Mutating a nanobody against a rattlesnake phospholipase A2

The target is the acidic phospholipase A2 Cvv-E6a, a venom enzyme of the prairie rattlesnake, Crotalus viridis viridis. The site spans its N-terminal helix, the loops that follow it, and nearby parts of a central helix and the C-terminal region.

The target sequence is: SLVQFETLIMKIAGRSGLLWYSAYGCYCGWGGHGLPQDATDRCCFVHDCCYGKATDCNPKTVSYTYSEENGEIVCGGDNPCGTQICECDKAAAICFRDNIPSYSNKYWLFLPKNCRGDPEPC

The binder is a nanobody (VHH) that starts as: QVQLQESGGGLVQAGGSLRLSCTTSGFTFETYTVSWFRQAPGEEREFVGAIVGLIDKTYYADSVKGRFTISRDNAKNTFYLQMNSLKTEDTAVYYCAAFLSWLFLDPNERPRPYWGQGTQVTVSS

The two are predicted to dock like this:
């Protein structure tokens, strides 16, 4: 679920997704258009694509199972679509963490009218 | 429609205090994040602090922790930034902004952040 996504971002990237990734670039926090603006925005683009591949459940509401093993998040449980969503969220949180050094406040609170160009295919 | 308006800026001596107000309308506090940021000419926006309505948590930039406090008055639809122990480095235009938490996105609506007009704070030595 999106609540669990916030939890994973806090655990893996050490920062609030609701604060920093709800309105960033062209793809973070909403379905977007145009070209991803930077590496962090590309994390969100990939995450949106990942959610689109999950057709057996609602990515925003499905509750998934994970464990913490040796400081890592391990997805898995009885719900295959939930596990698929968990992997999407884990990958995005890792992507956010790895790209914190290039995170730029000029893309934080970015206006949708500034998102230009043809959308990339998933 | 979401609207924000800042007030309370001005000239203040270093070491002084100032309280900024952000009067809001058109949104529910629980679903939005309200953030203060500042910008000096030729510089990027600098995060100052935020209240994340969904989780009722307040965050501050390291440069202002212990000196600035965010609060809200739900009856007045107003958010406040109390600025104490002001330094010349705090000189900037201060903005409040509001944006919807991703948990409440309408699939048919393109959410966007909303900004106030800004209020100038000048700290003299």
């Amino acid at each position: 679920s999106l609540v669990q996504f916030e939890t994973l971002i806090m655990k893996i990237a050490g920062r609030s997704g609701l604060l920093w990734y709800s309105a960033y670039g062209c793809y973070c926090g909403w379905g977007g258009h145009g070209l991803p603006q930077d590496a962090t925005d590309r994390c969100c683009f990939v995450h949106d694509c990942c959610y689109g591949k999950a057709t057996d459940c609602n990515p925003k509401t499905v509750s998934y199972t994970y464990s913490e093993e040796n400081g890592e998040i391990v997805c898995g449980g009885d719900n295959p679509c939930g596990t698929q969503i968990c992997e999407c969220d884990k990958a995005a949180a890792i992507c956010f963490r790895d790209n914190i050094p290039s995170y730029s406040n000029k893309y934080w609170l970015f206006l949708p009218k500034n998102c230009r160009g043809d959308p990339e295919p998933c | 429609q979401v609207q924000l308006q800042e007030s309370g800026g001005g000239l203040v001596q270093a070491g002084g205090s100032l309280r900024l107000s952000c009067t809001t309308s058109g949104f529910t506090f629980e679903t939005y994040t309200v953030s203060w940021f500042r910008q000096a000419p030729g510089e990027e926006r600098e995060f100052v602090g935020a209240i994340v309505g969904l989780i009722d948590k307040t965050y501050y930039a390291d440069s202002v922790k212990g000196r600035f406090t965010i609060s809200r008055d739900n009856a007045k639809n107003t958010f406040y930034l109390q600025m104490n122990s002001l330094k010349t480095e705090d000189t900037a235009v201060y903005y409040c902004a509001a944006f919807l938490s991703w948990l409440f996105l309408d699939p048919n609506e393109r959410p966007r952040p909303y900004w106030g007009q800004g209020t100038q704070v000048t700290v003299s030595s």

Residues are numbered sequentially along each chain, not by an antibody scheme. All structures and binding effects described here are predicted by computation, and none is measured in a laboratory. Each design is compared with the baseline, the best design up to that point.

What do W102N and N108P, both in the binder's CDR3 loop, do to the starting design? They are computed to be favorable, and both enter the baseline. Binder W102 lies in a largely hydrophobic pocket of target F5, I9, G17, L18, Y21 and S22, whereas N102 makes a backbone hydrogen bond to target S22. Neighboring binder L103 takes over most of that pocket, so removing the bulky ring may let the loop seat better. Binder position 108 has no steady contact before or after, but proline could help by stiffening the loop.

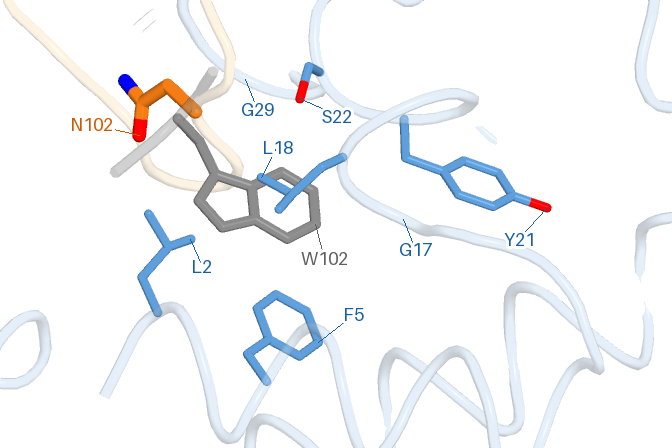
Binder W102N, with the old side chain in gray, the new one in orange, and target residues including F5, L18, Y21 and S22 in blue. Here and below, any dashes link polar atoms that lie close in one sampled model; the description keeps to bonds found in a majority of the models.

How does the binder fare with R110I and P111L in CDR3? It scores below the baseline, and the pair is dropped. Binder R110 rests against target W30, while isoleucine finds no steady partner. Leucine at binder position 111 engages W30 more fully than proline does, and binder D106 gains a backbone hydrogen bond to target G31, but binder F99 leaves target W108. These mixed changes do not clearly explain the decline, though losing proline's rigidity may contribute.

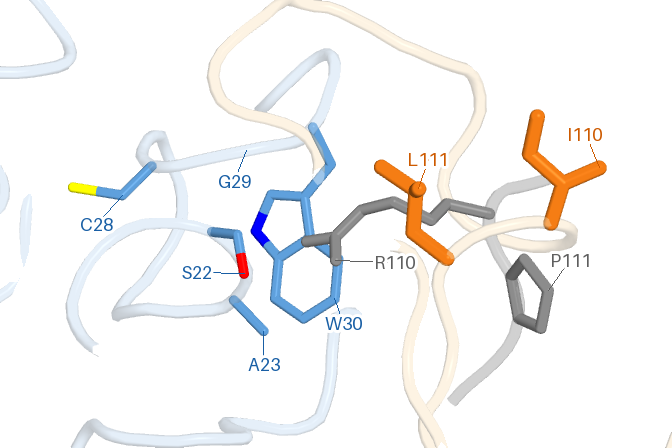
Binder R110I and P111L, shown with target A23, C28, G29 and W30.

What follows from Y59W in CDR2 and L105F in CDR3? The design ranks about level with the baseline, which stays. Binder W59 keeps the tyrosine's contacts with target S16 and L19 and adds M10. Binder F105 still meets target G31 and D48, trading G32 for W30. The larger side chains bring no evident net benefit.

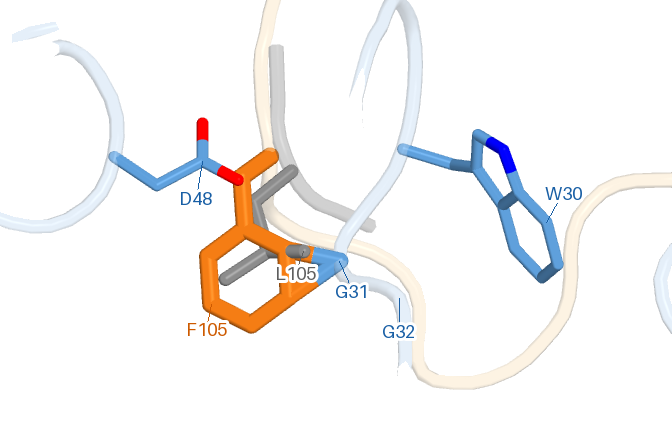
Binder L105F beside target W30, G31, G32 and D48.

Does swapping isomers, with I55L in CDR2 and L105I in CDR3, matter? Predicted binding is essentially unchanged, and neither is kept. Binder position 55 retains target L18 but loses E6. Binder L105 lies against target G31, G32 and D48, whereas isoleucine only grazes W30 and K60. This suggests that the leucine's contacts in that polar spot are worth little.

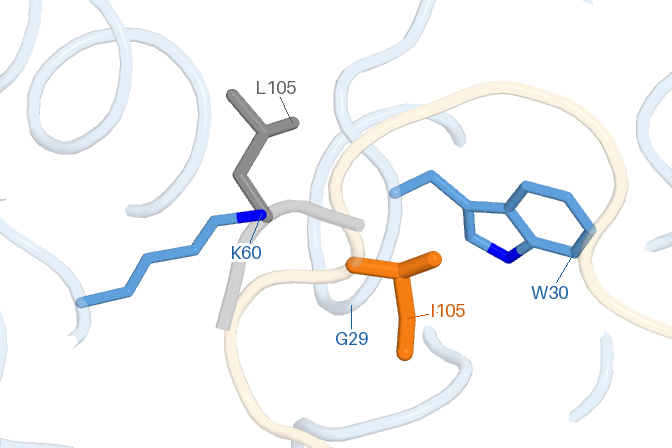
Binder L105I near target G29, W30 and K60, with the old binder laid onto the new pose.

What happens with A50M in CDR2 and N102Q in CDR3? The design ranks far lower and is discarded. In the baseline, binder A50 sits against target L19 and binder N102 bonds to target S22. The mutant cannot be placed reliably on the target, so its contacts are unknown. Methionine may crowd a space suited to alanine, but the two mutations are not separated here.

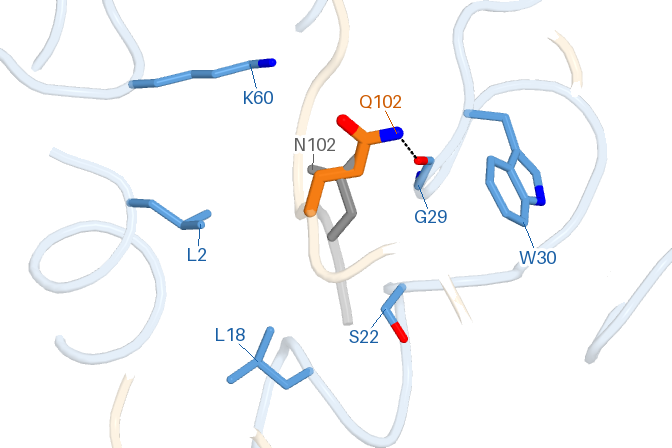
Binder N102Q, shown with target L2, L18, S22, G29, W30 and K60.

And with T33L in CDR1 and N102T in CDR3? This pair is computed to be strongly unfavorable, so the baseline stands. Binder T33 lightly brushes target L18 and L19, and a longer leucine might not fit beside them. With no dependable model of the mutant complex, neither that idea nor the fate of the bond to target S22 can be checked.

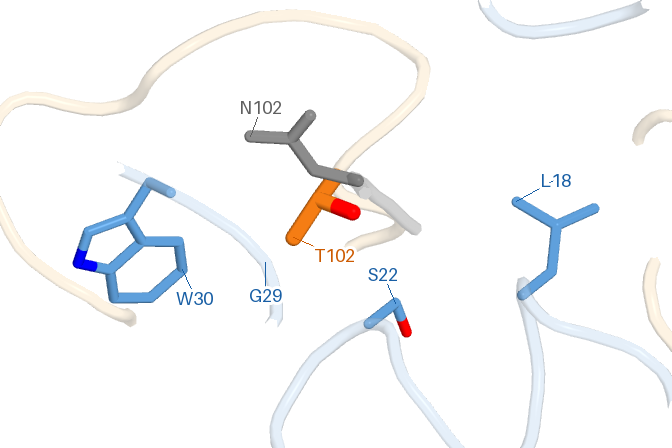
Binder N102T, shown with target L18, S22, G29 and W30.

How does I55L perform alongside F104H in CDR3? The design scores about the same and is not adopted. This time binder L55 keeps both target E6 and L18. Binder F104 contacts target L2, Y51 and K60, and histidine gives up Y51 while forming a hydrogen bond to D48. Binder L105 gains backbone hydrogen bonds with target G29 and G31, but binder L54 and L103 lose target L2. The polar gains may simply offset the lost packing.

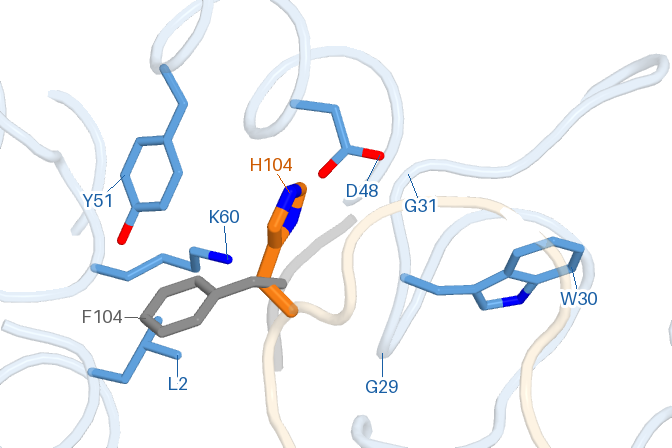
Binder F104H among target L2, D48, Y51 and K60.

What if N102T is paired with R110V, also in CDR3? The computed effect is neutral, and the baseline is unchanged. Binder T102 loses the backbone bond to target S22 and only skims its surroundings, while binder V110 loses the arginine's contact with target W30. Neither interaction appears essential. By inference, T33L is the likelier cause of the earlier large drop with N102T, and P111L of the decline with R110I.

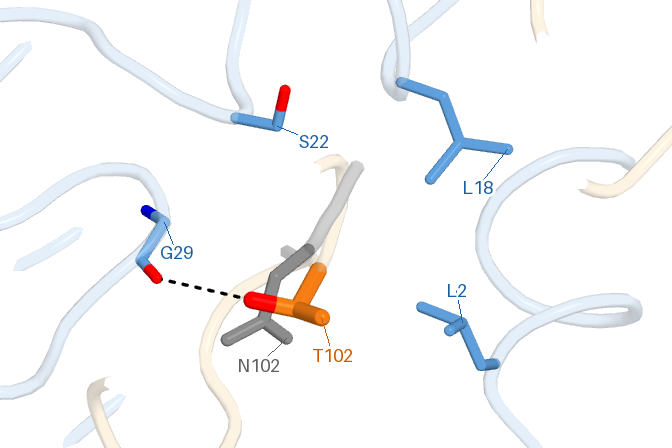
Binder N102T near target L2, L18, S22 and G29.

What is the effect of L103I and D106T in CDR3? The design is predicted to bind more weakly and is set aside. Isoleucine at binder position 103 keeps target L2, F5 and L18 and adds S22, but loses the leucine's reach to E6, I9, G17 and Y21. Branching next to the backbone may suit this pocket less well. Threonine also removes the salt bridge from binder D106 to target K60, so either mutation could be responsible.

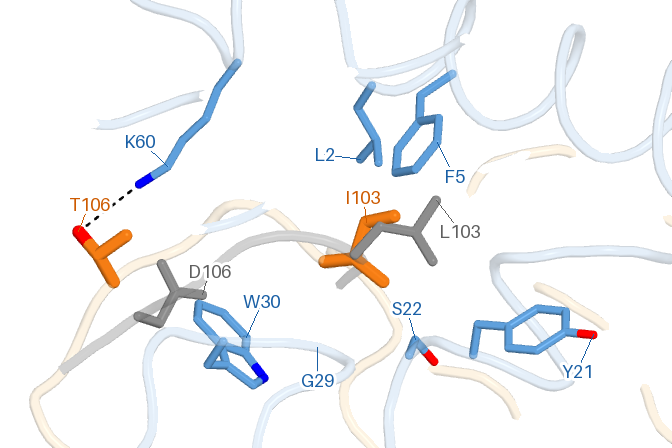
Binder L103I and D106T, shown with target L2, F5, Y21, S22 and K60.

Where do L54V in CDR2 and S101K in CDR3 leave the binder? It scores far below the baseline, and both are rejected. Binder L54 normally leans on target L2 and L18, and binder S101 sits at the edge of target L2, L18 and S22. No trustworthy arrangement emerges for the mutant. A long, charged lysine may be hard to accommodate beside those leucines, and valine may fall short of them.

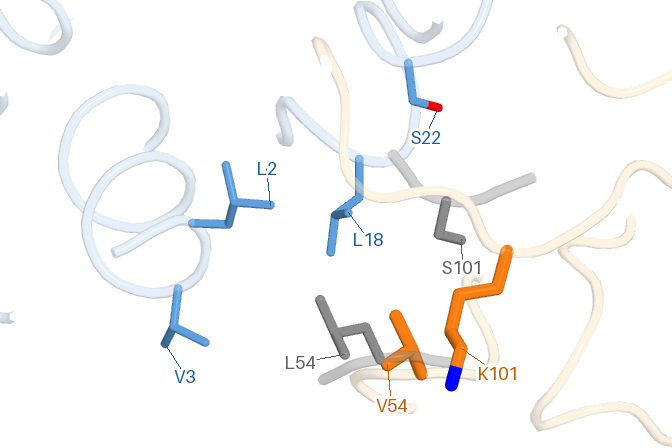
Binder L54V and S101K, shown with target L2, V3, L18 and S22.

What about T31D and T33V, both in CDR1? They are predicted to stabilize the complex and join the baseline. Binder V33 settles against target L19, which threonine only brushes, and binder R110 gains target A23. Valine has threonine's shape with a methyl in place of the hydroxyl, which plausibly suits this hydrophobic patch without leucine's extra length. Binder position 31 has no steady contact either way, so contacts do not reveal its share.

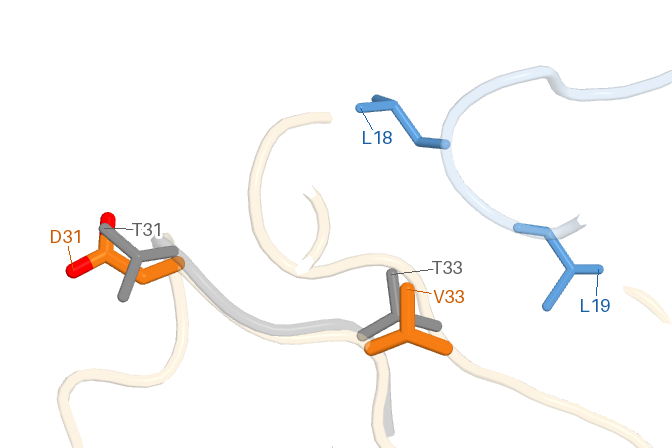
Binder T33V and T31D, shown with target L18 and L19.

How does CDR3 respond to L103P and P113A? The design ranks about the same, and neither mutation is carried forward. Binder P103 touches target L2 and K60 but abandons F5, G17, L18 and Y21. Binder A113 keeps the proline's contact with target L109. Meanwhile binder R112 gains target A23 and hydrogen bonds to the backbone of target G25 and C28, which may compensate for the lost pocket contacts.

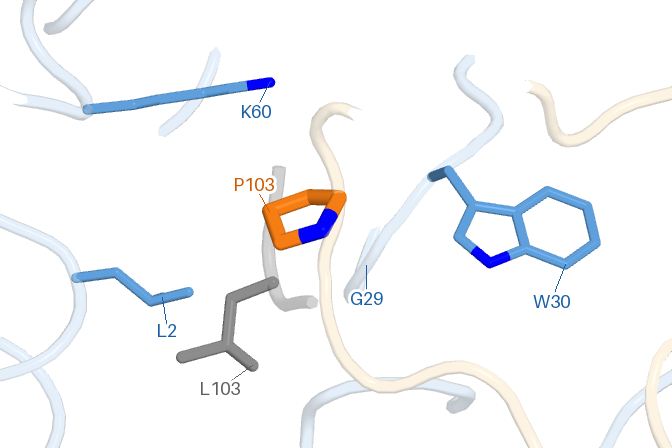
Binder L103P near target L2, G29, W30 and K60, with the old binder laid onto the new pose.

What if L103P comes with S101P instead? This design ranks lower and is dropped. Binder position 101 still contacts target L18, but binder P103 retains only target L2. Binder V33, F37 and F47 also lose target L19, L109 and W108, respectively. Two closely spaced prolines may distort the loop, and here no new bonds make up for leaving the pocket.

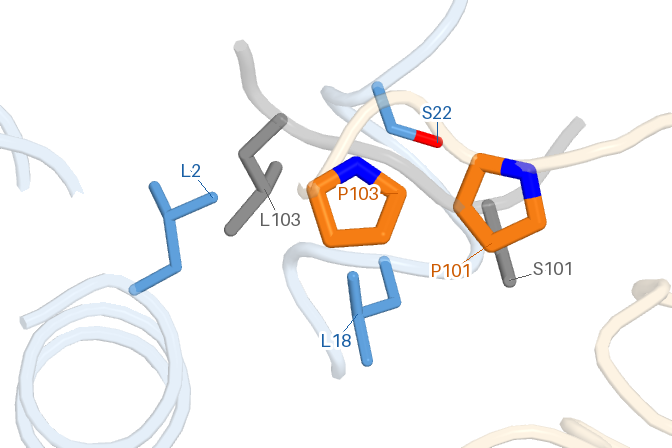
Binder L103P and S101P near target L2, L18 and S22, with the old binder laid onto the new pose.

What do L105S and P113V in CDR3 do? The design is predicted to bind more tightly and becomes the baseline. Binder L105 rests on target W30 in the previous baseline, whereas serine hydrogen bonds to target D48 and the backbone of Y27. A small hydroxyl seems to suit these polar groups better than leucine, isoleucine or phenylalanine does. Binder P108 now covers target W30, and binder V113 keeps target L109. Replacing the proline may also free the loop, so serine cannot take sole credit.

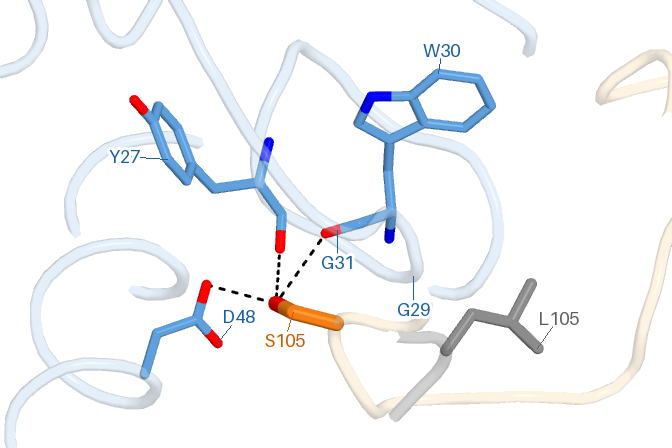
Binder L105S beside target Y27, G29, W30, G31 and D48.

Do N102Q and F104W in CDR3 shift the result? Predicted binding hardly moves, and the baseline holds. Binder Q102 exchanges the bond to target S22 for one to the backbone of target G29. Binder W104 meets target L2, Y51 and K60 just as phenylalanine does, so the larger ring finds no new partner. Glutamine's tolerance here points to A50M in the earlier steep drop, although the baselines differ.

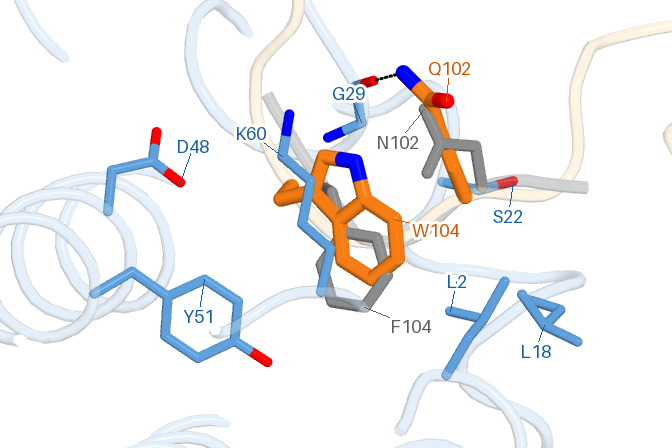
Binder F104W and N102Q, shown with target L2, S22, G29, Y51 and K60.

How do N102L and P108V in CDR3 compare? They score on a par with the baseline and are not kept. Binder L102 preserves the bond to target S22, which uses the binder's backbone and needs no particular side chain. Binder V108 loses target W30 and binder D106 loses its salt bridge to target K60, while binder V33 and S101 regain target L19 and L18, respectively. The salt bridge therefore looks replaceable.

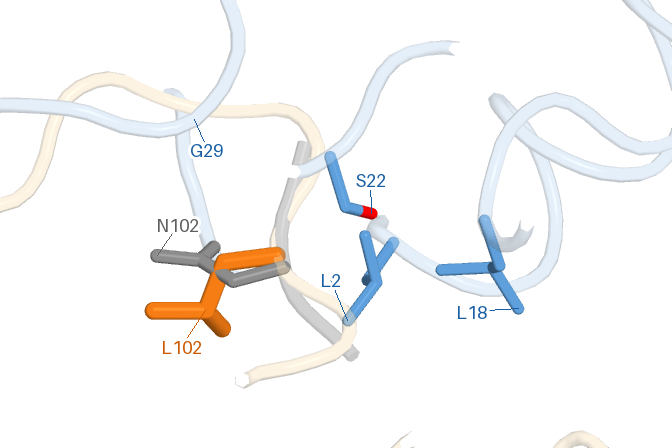
Binder N102L near target L2, L18, S22 and G29.

The best design overall carries T31D, T33V, W102N, L105S, N108P and P113V. It ranks far higher than the start, and its interface is predicted with confidence.

Its sequence is: QVQLQESGGGLVQAGGSLRLSCTTSGFTFEDYVVSWFRQAPGEEREFVGAIVGLIDKTYYADSVKGRFTISRDNAKNTFYLQMNSLKTEDTAVYYCAAFLSNLFSDPPERPRVYWGQGTQVTVSS

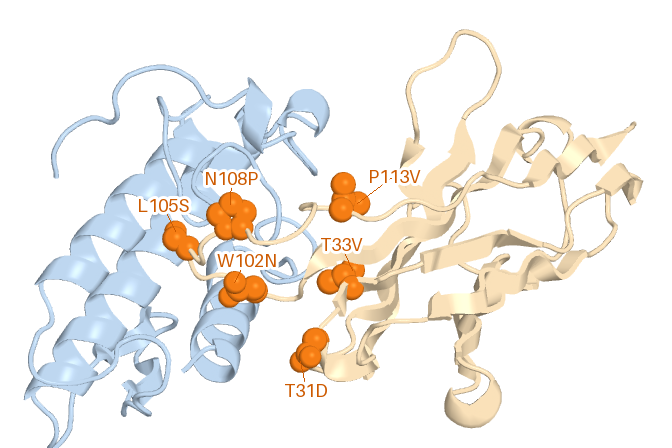
The whole final complex, with the target in pale blue, the binder in pale orange and the side chains that differ from the start as orange spheres.

The predictions favor a broad hydrophobic interface led by CDR3. Leucine at binder position 103 fills the pocket around target F5, I9, L18 and Y21, and an aromatic residue at 104 meets target L2, Y51 and K60. Binder V52, L54, Y59 and F99 cover the patch around target L18 and L19. Binder F99 and V113, with framework F37, F47 and W115, cover the patch at target W108 and L109.

Near target Y27 and D48, the predictions favor a small hydrogen-bonding residue at binder position 105, tested together with V113. Binder R112 bonds to nearby target backbone, and binder D106 pairs with target K60, though that bridge seems optional. Binder position 102 accepts several side chains smaller than tryptophan, and position 33 appears to suit valine. The changes to avoid, all inferred from paired mutations, are longer side chains at binder positions 33 and 50, lysine at 101 with a shortened 54, leucine at 111 with isoleucine at 110, and withdrawing L103 from its pocket without compensating contacts.